The target is the enzyme dTDP-4-dehydrorhamnose 3,5-epimerase.

Target sequence: MLKGIKIKPLKRHFDERGSFTEIMRIDWKDILDEDGFVQANLSISYPGIIRAWHRHLRGQTDYFICLNGAIKICAYDDETKELDEIISTGEEPKIVKIPGHYWHGFKAIGDKPAWLLYFVNRLYDYQNPDEERRPWNDETIIPKLINGKKDDSRVNKPWNWLAPPHK

Starting binder, a 70-residue minibinder: GIEELREHKERLEKEAEGIKTEEEVEKLFEEVQEIYEEAEEEGMSPEAQKIMLGISQIAFDALRRVQAAQ

Predicted starting complex, target first:
């Protein structure tokens, strides 16, 4: 897994009324390290919709939590050509920490809208956002390592968000 | 607009009926992505959002149908 990416599974507590889950606490230093967070956003995406690629070079780190539905998160190191795929679902909620300097994005997978709640450690600056973009279908994103493996059949090919489920 | 989204939905419904391969499904999802990006750029009313959800569901249903046939 790319350096600095962290995953914290969230604990869902069930009883006869339903469920309760703590989503984020400022004292969770195991996932936040020294970053903290200052803003939360909700992004709802229709089935199959891709929101990629984004990068933050001025200190923004993202903490992704899928609340409902499912997403495939991809993070790509343009220097090493390494790509990680992370599946996150509302059925098994988790925080995925994504260091901002990786190109990243997600695809809504499954048959219902995906609800992505994400926290950031920098306020959005409307006049000068910390956001770089590449097209989701950028053919120059060609991983040499996928999920820590060189023998993945998708290695050395342009990344294809539209490909059928791999395995 | 809403009328353009309705036209897209009708067209995609017909296109999806003939789809038999995963490669054809990929192309269908690519079209959905393009429609979504244009609609998002323009802003979507609640009615437009419902139509856009339907467009996405057409592509997903086609994927399920093709995979079940394999």

All structures here are computed, not measured, and so is every effect on binding, judged from how a structure prediction model scored the interface.

Trial 1: V32L

The first mutant carries V32L, a mutation in helix 2 of the binder. It is computed to be unfavorable, so the starting design remains the reference. In the reference, V32 makes only marginal contact with I49, a residue in one of the target's strands. L32 is larger and does pack against I49, so the mutant gains a hydrophobic contact and still loses ground. The contacts do not explain this result. The lesson is that filling space beside a greasy target residue is no guarantee of a better predicted interface.

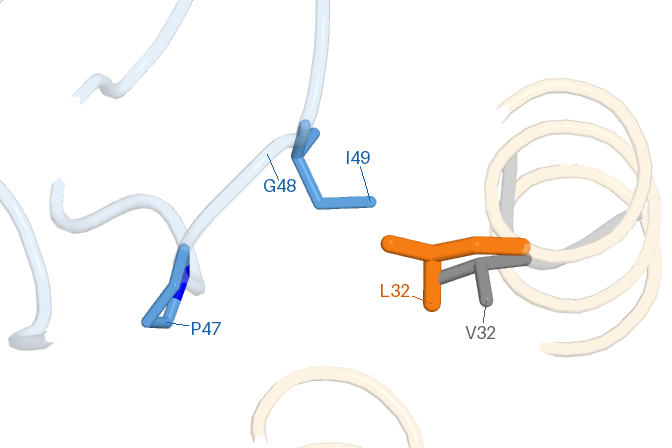
Close-up of V32L near target residues P47, G48 and I49, with the old side chain in gray, the new one in orange and the target's residues in blue. The close-ups each come from a single predicted structure, whose polar contacts are dashed; the text goes by what most predictions agree on, which may be fewer bonds.

Trial 2: S56F

Here the mutation is S56F, in helix 3 of the binder. The mutant is computed to be strongly unfavorable, and the reference is unchanged. S56 is a small polar residue that does two jobs at the target's loop residue P47: its side chain hydrogen-bonds to the backbone there, and it also packs against the proline. With F56, the model no longer places the side chain with confidence, so neither contact can be counted on. A likely reason is that phenylalanine is much bulkier than serine and cannot replace its hydrogen bond.

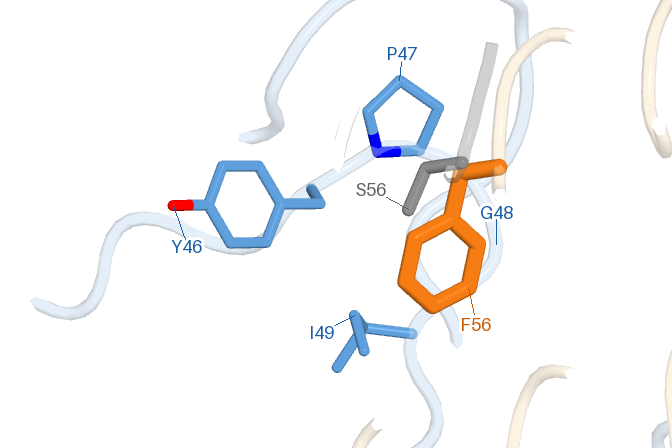
Close-up of S56F with target residues Y46, P47, G48 and I49.

Trial 3: E37Y/F60Y

This mutant combines E37Y in helix 2 with F60Y in helix 3. Together the two mutations are computed to be unfavorable, and neither is kept. In the reference, the binder's E37 hydrogen-bonds to W136, a loop residue of the target. Y37 packs on W136 instead, and its side chain hydrogen-bonds to the backbone of I50. At the other site, F60 packs on the target's loop residues G110 and D111, and Y60 does the same. The visible change is therefore at position 37, where one polar contact is exchanged for another plus aromatic packing. That exchange looks reasonable on paper, so the contacts leave the result unexplained, and the pair cannot show which mutation is responsible.

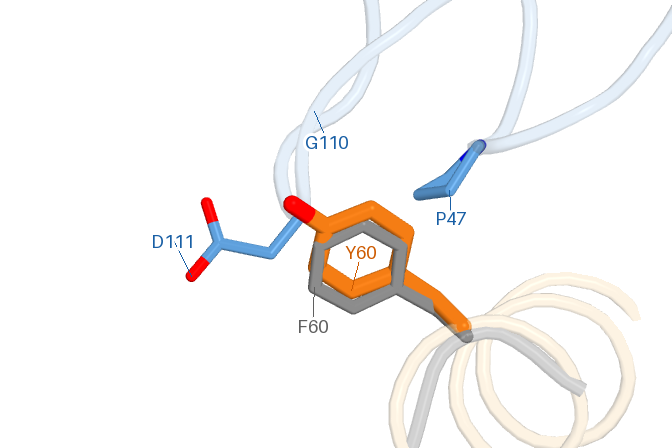
Close-up of F60Y with target residues P47, G110 and D111.

Trial 4: Y36W

The mutation is Y36W, in the middle of the binder's helix 2. It is computed to be favorable, and the mutant becomes the new reference, so W36 is carried forward. Y36 packs on the target's Y46 and I49 and hydrogen-bonds to R51. W36 keeps the packing on Y46 and I49 but gives up the hydrogen bond, packing against R51 instead. Tryptophan offers a larger aromatic surface than tyrosine, and that probably compensates for the lost polar contact, since aromatic rings sit well against both hydrophobic and positively charged side chains.

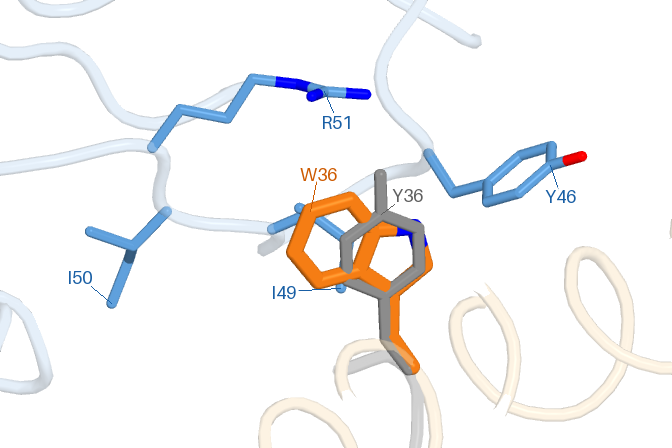
Close-up of Y36W with target residues Y46, I49, I50 and R51.

Trial 5: E40I/Q49K

Next come E40I in helix 2 and Q49K in helix 3, made together. The double mutant is computed to be strongly unfavorable, and the reference stays with E40 and Q49. E40 forms a salt bridge with the target's R51, while Q49 has only a slight contact with Y46. In the mutant, neither new side chain is placed with confidence. Isoleucine has no charge with which to answer an arginine, so losing the salt bridge is a plausible contributor, but the mutations were made together and their shares cannot be separated.

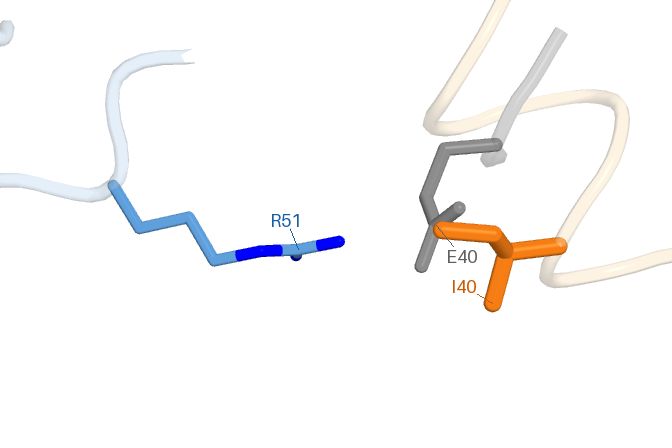
Close-up of E40I with target residue R51.

Trial 6: E30M

E30M replaces a charged residue in helix 2 with a hydrophobic one of similar length. The mutant is computed to be unfavorable, and E30 stays in the reference. E30 packs on two loop residues of the target, W136 and L162. M30 still packs on L162 but no longer on W136. Methionine might seem the natural partner for this greasy pair, yet the modelled contact shrinks. The lost contact with W136 may account for the result.

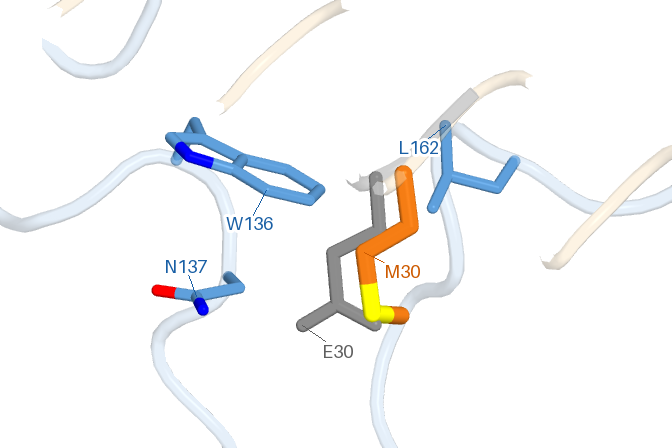
Close-up of E30M with target residues W136, N137 and L162.

Trial 7: L53Y

The mutation L53Y lies in helix 3, where the binder meets several target loops. On this reference, the change is computed to be unfavorable, so L53 is retained. L53 packs on the target's Y46, P47 and P113, and Y53 packs on the same three residues. The difference appears elsewhere: the binder's W36 no longer packs on Y46. One reading is that the larger tyrosine disturbs the shared contact with Y46, making the mutation costly even though its own contacts are intact.

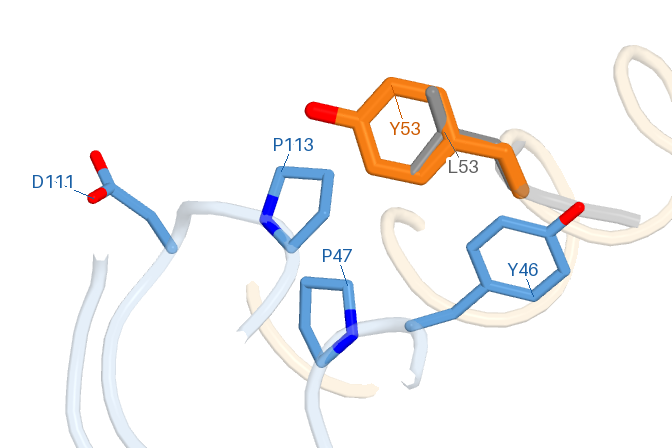
Close-up of L53Y with target residues Y46, P47, D111 and P113.

Trial 8: Q57L/L63F

This mutant joins Q57L and L63F, both in helix 3. The pair is computed to be strongly favorable, and both mutations enter the new reference alongside W36. Q57 has only a marginal contact with the target's D111, whereas L57 packs on it. L63 has no steady contact with the target, whereas F63 packs on P165, a loop residue near the end of the target chain. The binder's unchanged Q67 also gains packing on P165. The likely benefit is added nonpolar contact, including an aromatic ring against a proline, but the two mutations are not tested separately, so neither can claim the gain.

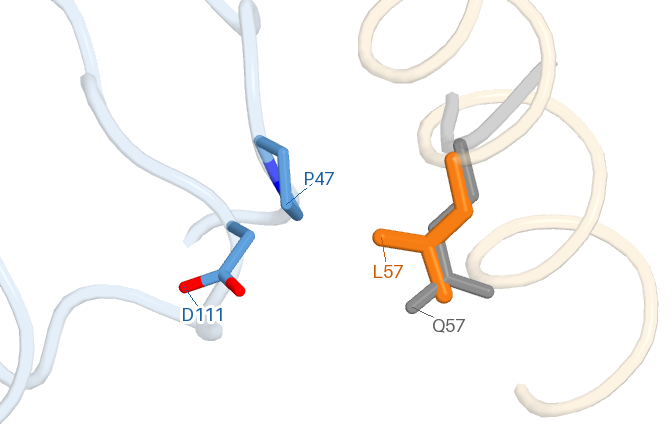
Close-up of Q57L with target residues P47 and D111.

Trial 9: E26D

E26D is a conservative mutation in helix 2: the charge stays, and the side chain becomes one carbon shorter. Even so, it is computed to be strongly unfavorable, and E26 remains. E26 hydrogen-bonds to N160 and packs on L162, both in target loops. D26 is not confidently placed, so both contacts are in doubt. Since the charge is the same, the shorter reach of aspartate is the probable problem.

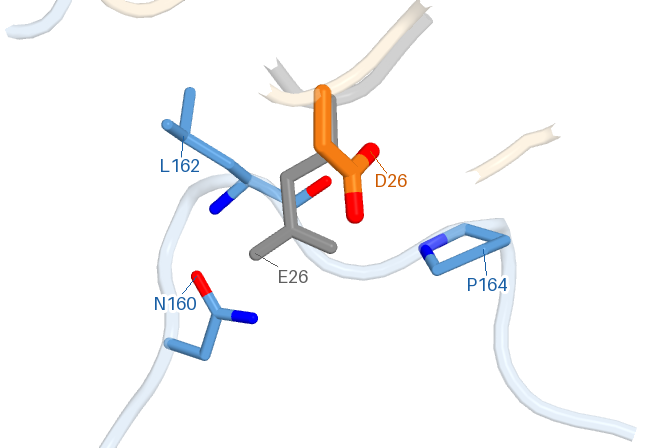
Close-up of E26D with target residues N160, L162 and P164.

Trial 10: E30M

The mutation E30M is now tested on the reference that carries W36, L57 and F63. It is computed to be strongly unfavorable, a larger penalty than on the earlier reference, and E30 stays. The contacts change just as they did before: E30 packs on the target's W136 and L162, while M30 keeps only L162. Two backgrounds thus agree that methionine is a poor substitute here, and the lost packing on W136 remains the simplest explanation. The contacts do not show why the penalty grows.

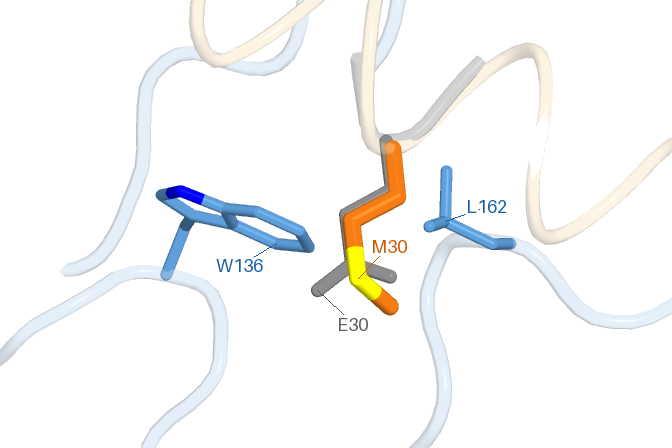
Close-up of E30M on the later reference, with target residues W136 and L162.

Trial 11: E40R/F60M

This mutant has E40R in helix 2 and F60M in helix 3. It is computed to be strongly unfavorable, and the reference does not change. In this reference, E40 has only a light contact with the target's R51. R40 puts a positive charge close to two positive target residues, R51 and R133. Meanwhile M60 keeps the contacts of F60 with G110 and D111 and adds P47, but the binder's Q67 loses its packing on P165. Repulsion between like charges is a likely part of the cost, though the paired mutation prevents a firm assignment.

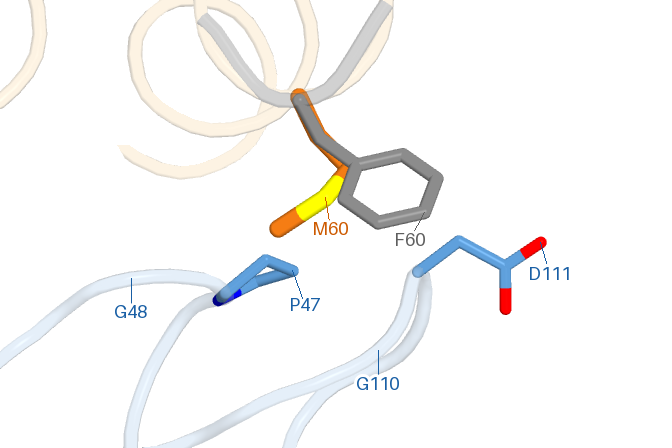
Close-up of F60M with target residues P47, G48, G110 and D111.

Trial 12: Q33M

Q33M swaps a polar residue in helix 2 for a hydrophobic one. The mutant is computed to be strongly unfavorable, leaving Q33 in place. The side chain of Q33 hydrogen-bonds to the backbone of the target's strand residue I50, and it also packs on I50 and W136. M33 keeps that packing and adds I49, but it cannot make the hydrogen bond. The binder's L53 also loses its contact with P113. The result suggests that extra hydrophobic contact does not pay for an unmet polar group on the target's backbone.

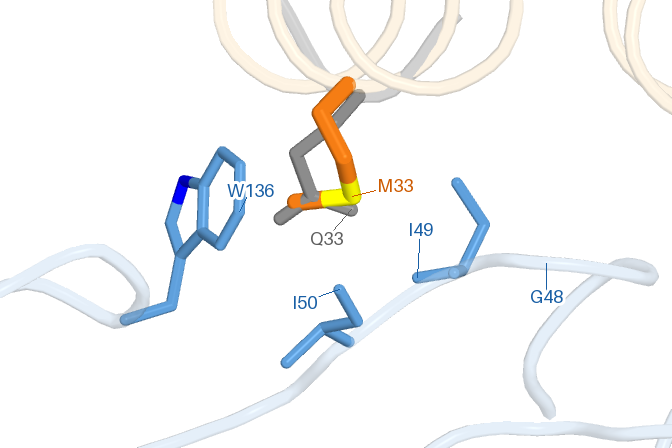
Close-up of Q33M with target residues G48, I49, I50 and W136.

Trial 13: Q33Y/S56L

Two mutations are made at once, Q33Y in helix 2 and S56L in helix 3. Together they are computed to be strongly unfavorable, and both original residues stay. Q33 hydrogen-bonds to the backbone of I50 and packs on I50 and W136. S56 hydrogen-bonds to the backbone of P47 and packs on Y46 and P47. Neither Y33 nor L56 is placed with confidence, so two polar anchors to the target's backbone are lost from the confident picture at the same time. That probably matters, but the individual contributions are unknown.

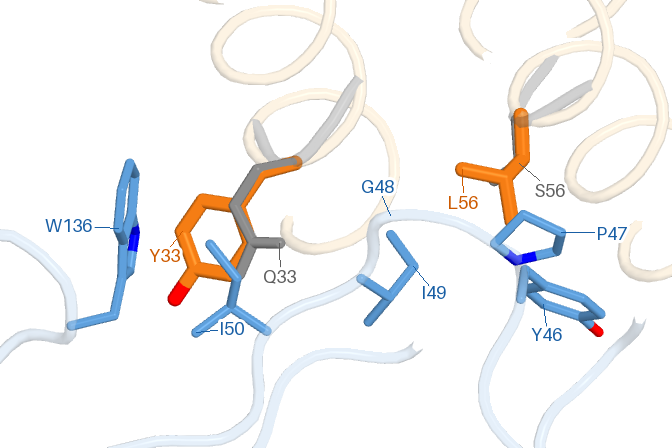
Close-up of Q33Y and S56L, laid onto the earlier design's pose, with target residues Y46, P47, G48, I49, I50 and W136.

Trial 14: E40M

In this mutant, E40M is the only mutation, so position 40 can be read by itself. It is computed to be unfavorable, and E40 stays. Both E40 and M40 make only light contact with the target's R51, so the contact pattern barely distinguishes them. What differs is charge: glutamate is negative and can attract the positive arginine even without a close contact, while methionine cannot. That is an inference, but it suits the chemistry of this site.

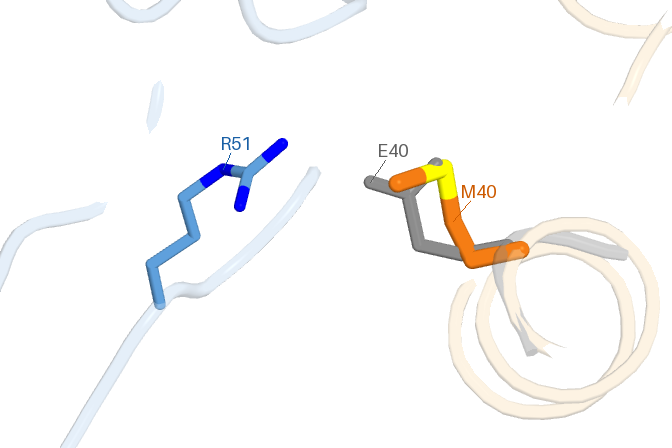
Close-up of E40M with target residue R51.

Trial 15: E30Q/L57I

E30Q in helix 2 is paired with L57I in helix 3. The pair is computed to be strongly unfavorable, and the reference keeps E30 and L57. Q30 packs on the target's L162 but loses W136, the same loss seen with M30. I57 has only a faint contact with D111, where L57 packs properly. Both sites therefore lose contact, which may explain the drop, although the two losses cannot be weighed against each other.

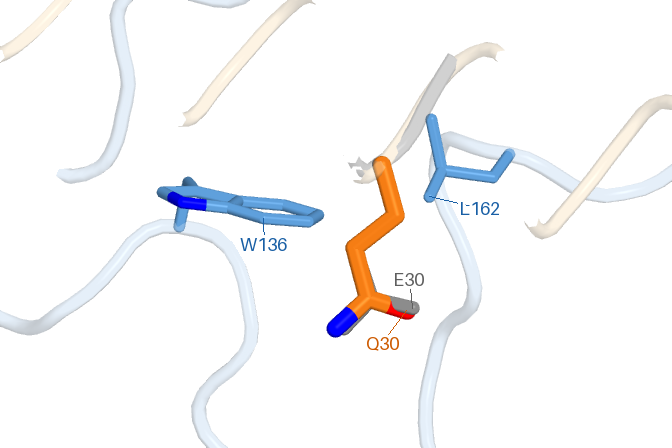
Close-up of E30Q with target residues W136 and L162.

Trial 16: L53Y

L53Y is now made on the reference with W36, L57 and F63. This time it is computed to be favorable, and Y53 is carried into the new reference. Like L53, Y53 packs on the target's Y46, P47 and P113, but its side chain now also hydrogen-bonds to the backbone of D111. The binder's W36 loses its packing on Y46, as it did when this mutation was made on the earlier reference. The added hydrogen bond, absent in that earlier mutant, probably tips the balance. The same mutation can therefore change sign when its surroundings change.

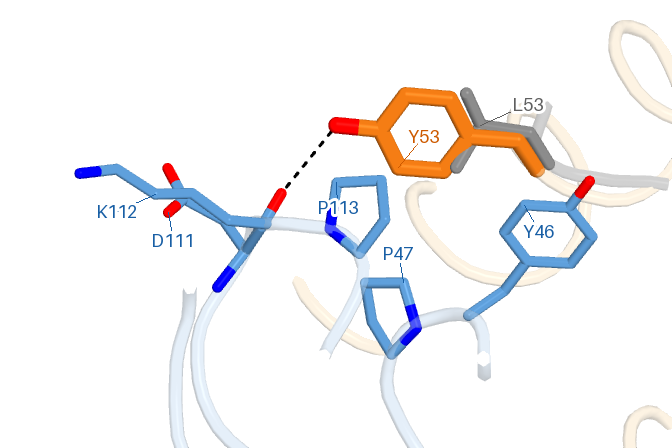
Close-up of L53Y on the later reference, with target residues Y46, P47, D111, K112 and P113.

Trial 17: Y53D

The mutation Y53D replaces the tyrosine in helix 3 with a small, charged residue. It is computed to be strongly unfavorable, and Y53 stays. Y53 packs on Y46, P47 and P113 and hydrogen-bonds to the backbone of D111. D53 is not confidently placed, so none of these contacts is secure. Aspartate has no aromatic surface to offer the tyrosine and prolines, and its negative charge would be near the target's own D111, so it is probably a poor match.

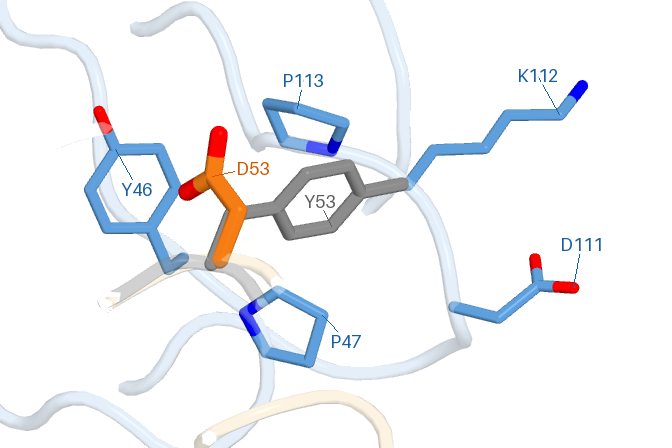
Close-up of Y53D, laid onto the earlier design's pose, with target residues Y46, P47, D111, K112 and P113.

What this target wants from a binder

The overall best is the mutant from trial 16, which carries Y36W/L53Y/Q57L/L63F and is computed to be strongly favorable relative to the starting design.

Final binder sequence: GIEELREHKERLEKEAEGIKTEEEVEKLFEEVQEIWEEAEEEGMSPEAQKIMYGISLIAFDAFRRVQAAQ

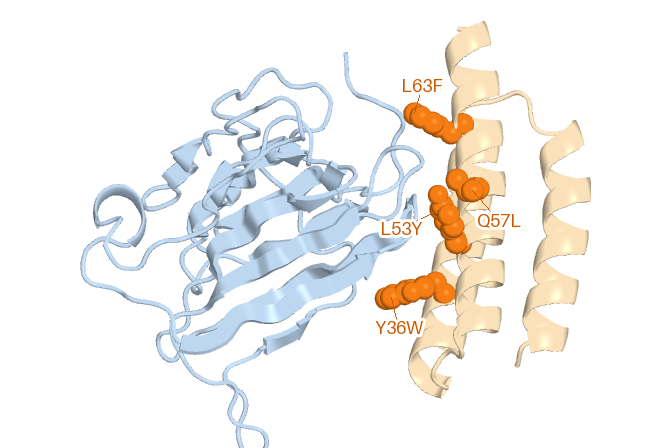
The whole final complex, with the target in pale blue, the binder in pale orange and the side chains that differ from the start shown as orange spheres.

The predictions favor a binder that combines aromatic and hydrophobic packing with a few well-kept polar contacts. On helix 3, position 53 suits a tyrosine that can pack on Y46, P47 and P113 and reach the backbone of D111, though its benefit depends on the surrounding design, and aspartate is to be avoided. Leucine at 57 and phenylalanine at 63 extend the packing to D111 and P165; their gain is known only as a pair. On helix 2, tryptophan at 36 is favored against I49 and R51.

The polar positions deserve equal care. Q33 should keep its hydrogen bond to the backbone of I50, since methionine does poorly there despite added packing. S56 should stay small and polar beside P47; phenylalanine alone is strongly unfavorable, and leucine fails in a paired test. E26 needs its full length to serve N160 and L162. E30 is best kept for W136 and L162, as methionine does poorly on two backgrounds. At position 40, facing R51, a negative charge is preferred: methionine alone is unfavorable, and isoleucine and arginine each fail alongside another mutation.

Some positions remain open. E37 and F60 were changed only in combination, so their preferences are uncertain, and E22, F29 and M52 make contacts that were never tested. The broad caution is against trading a specific polar contact for general greasiness, or judging a mutation by its contact list alone.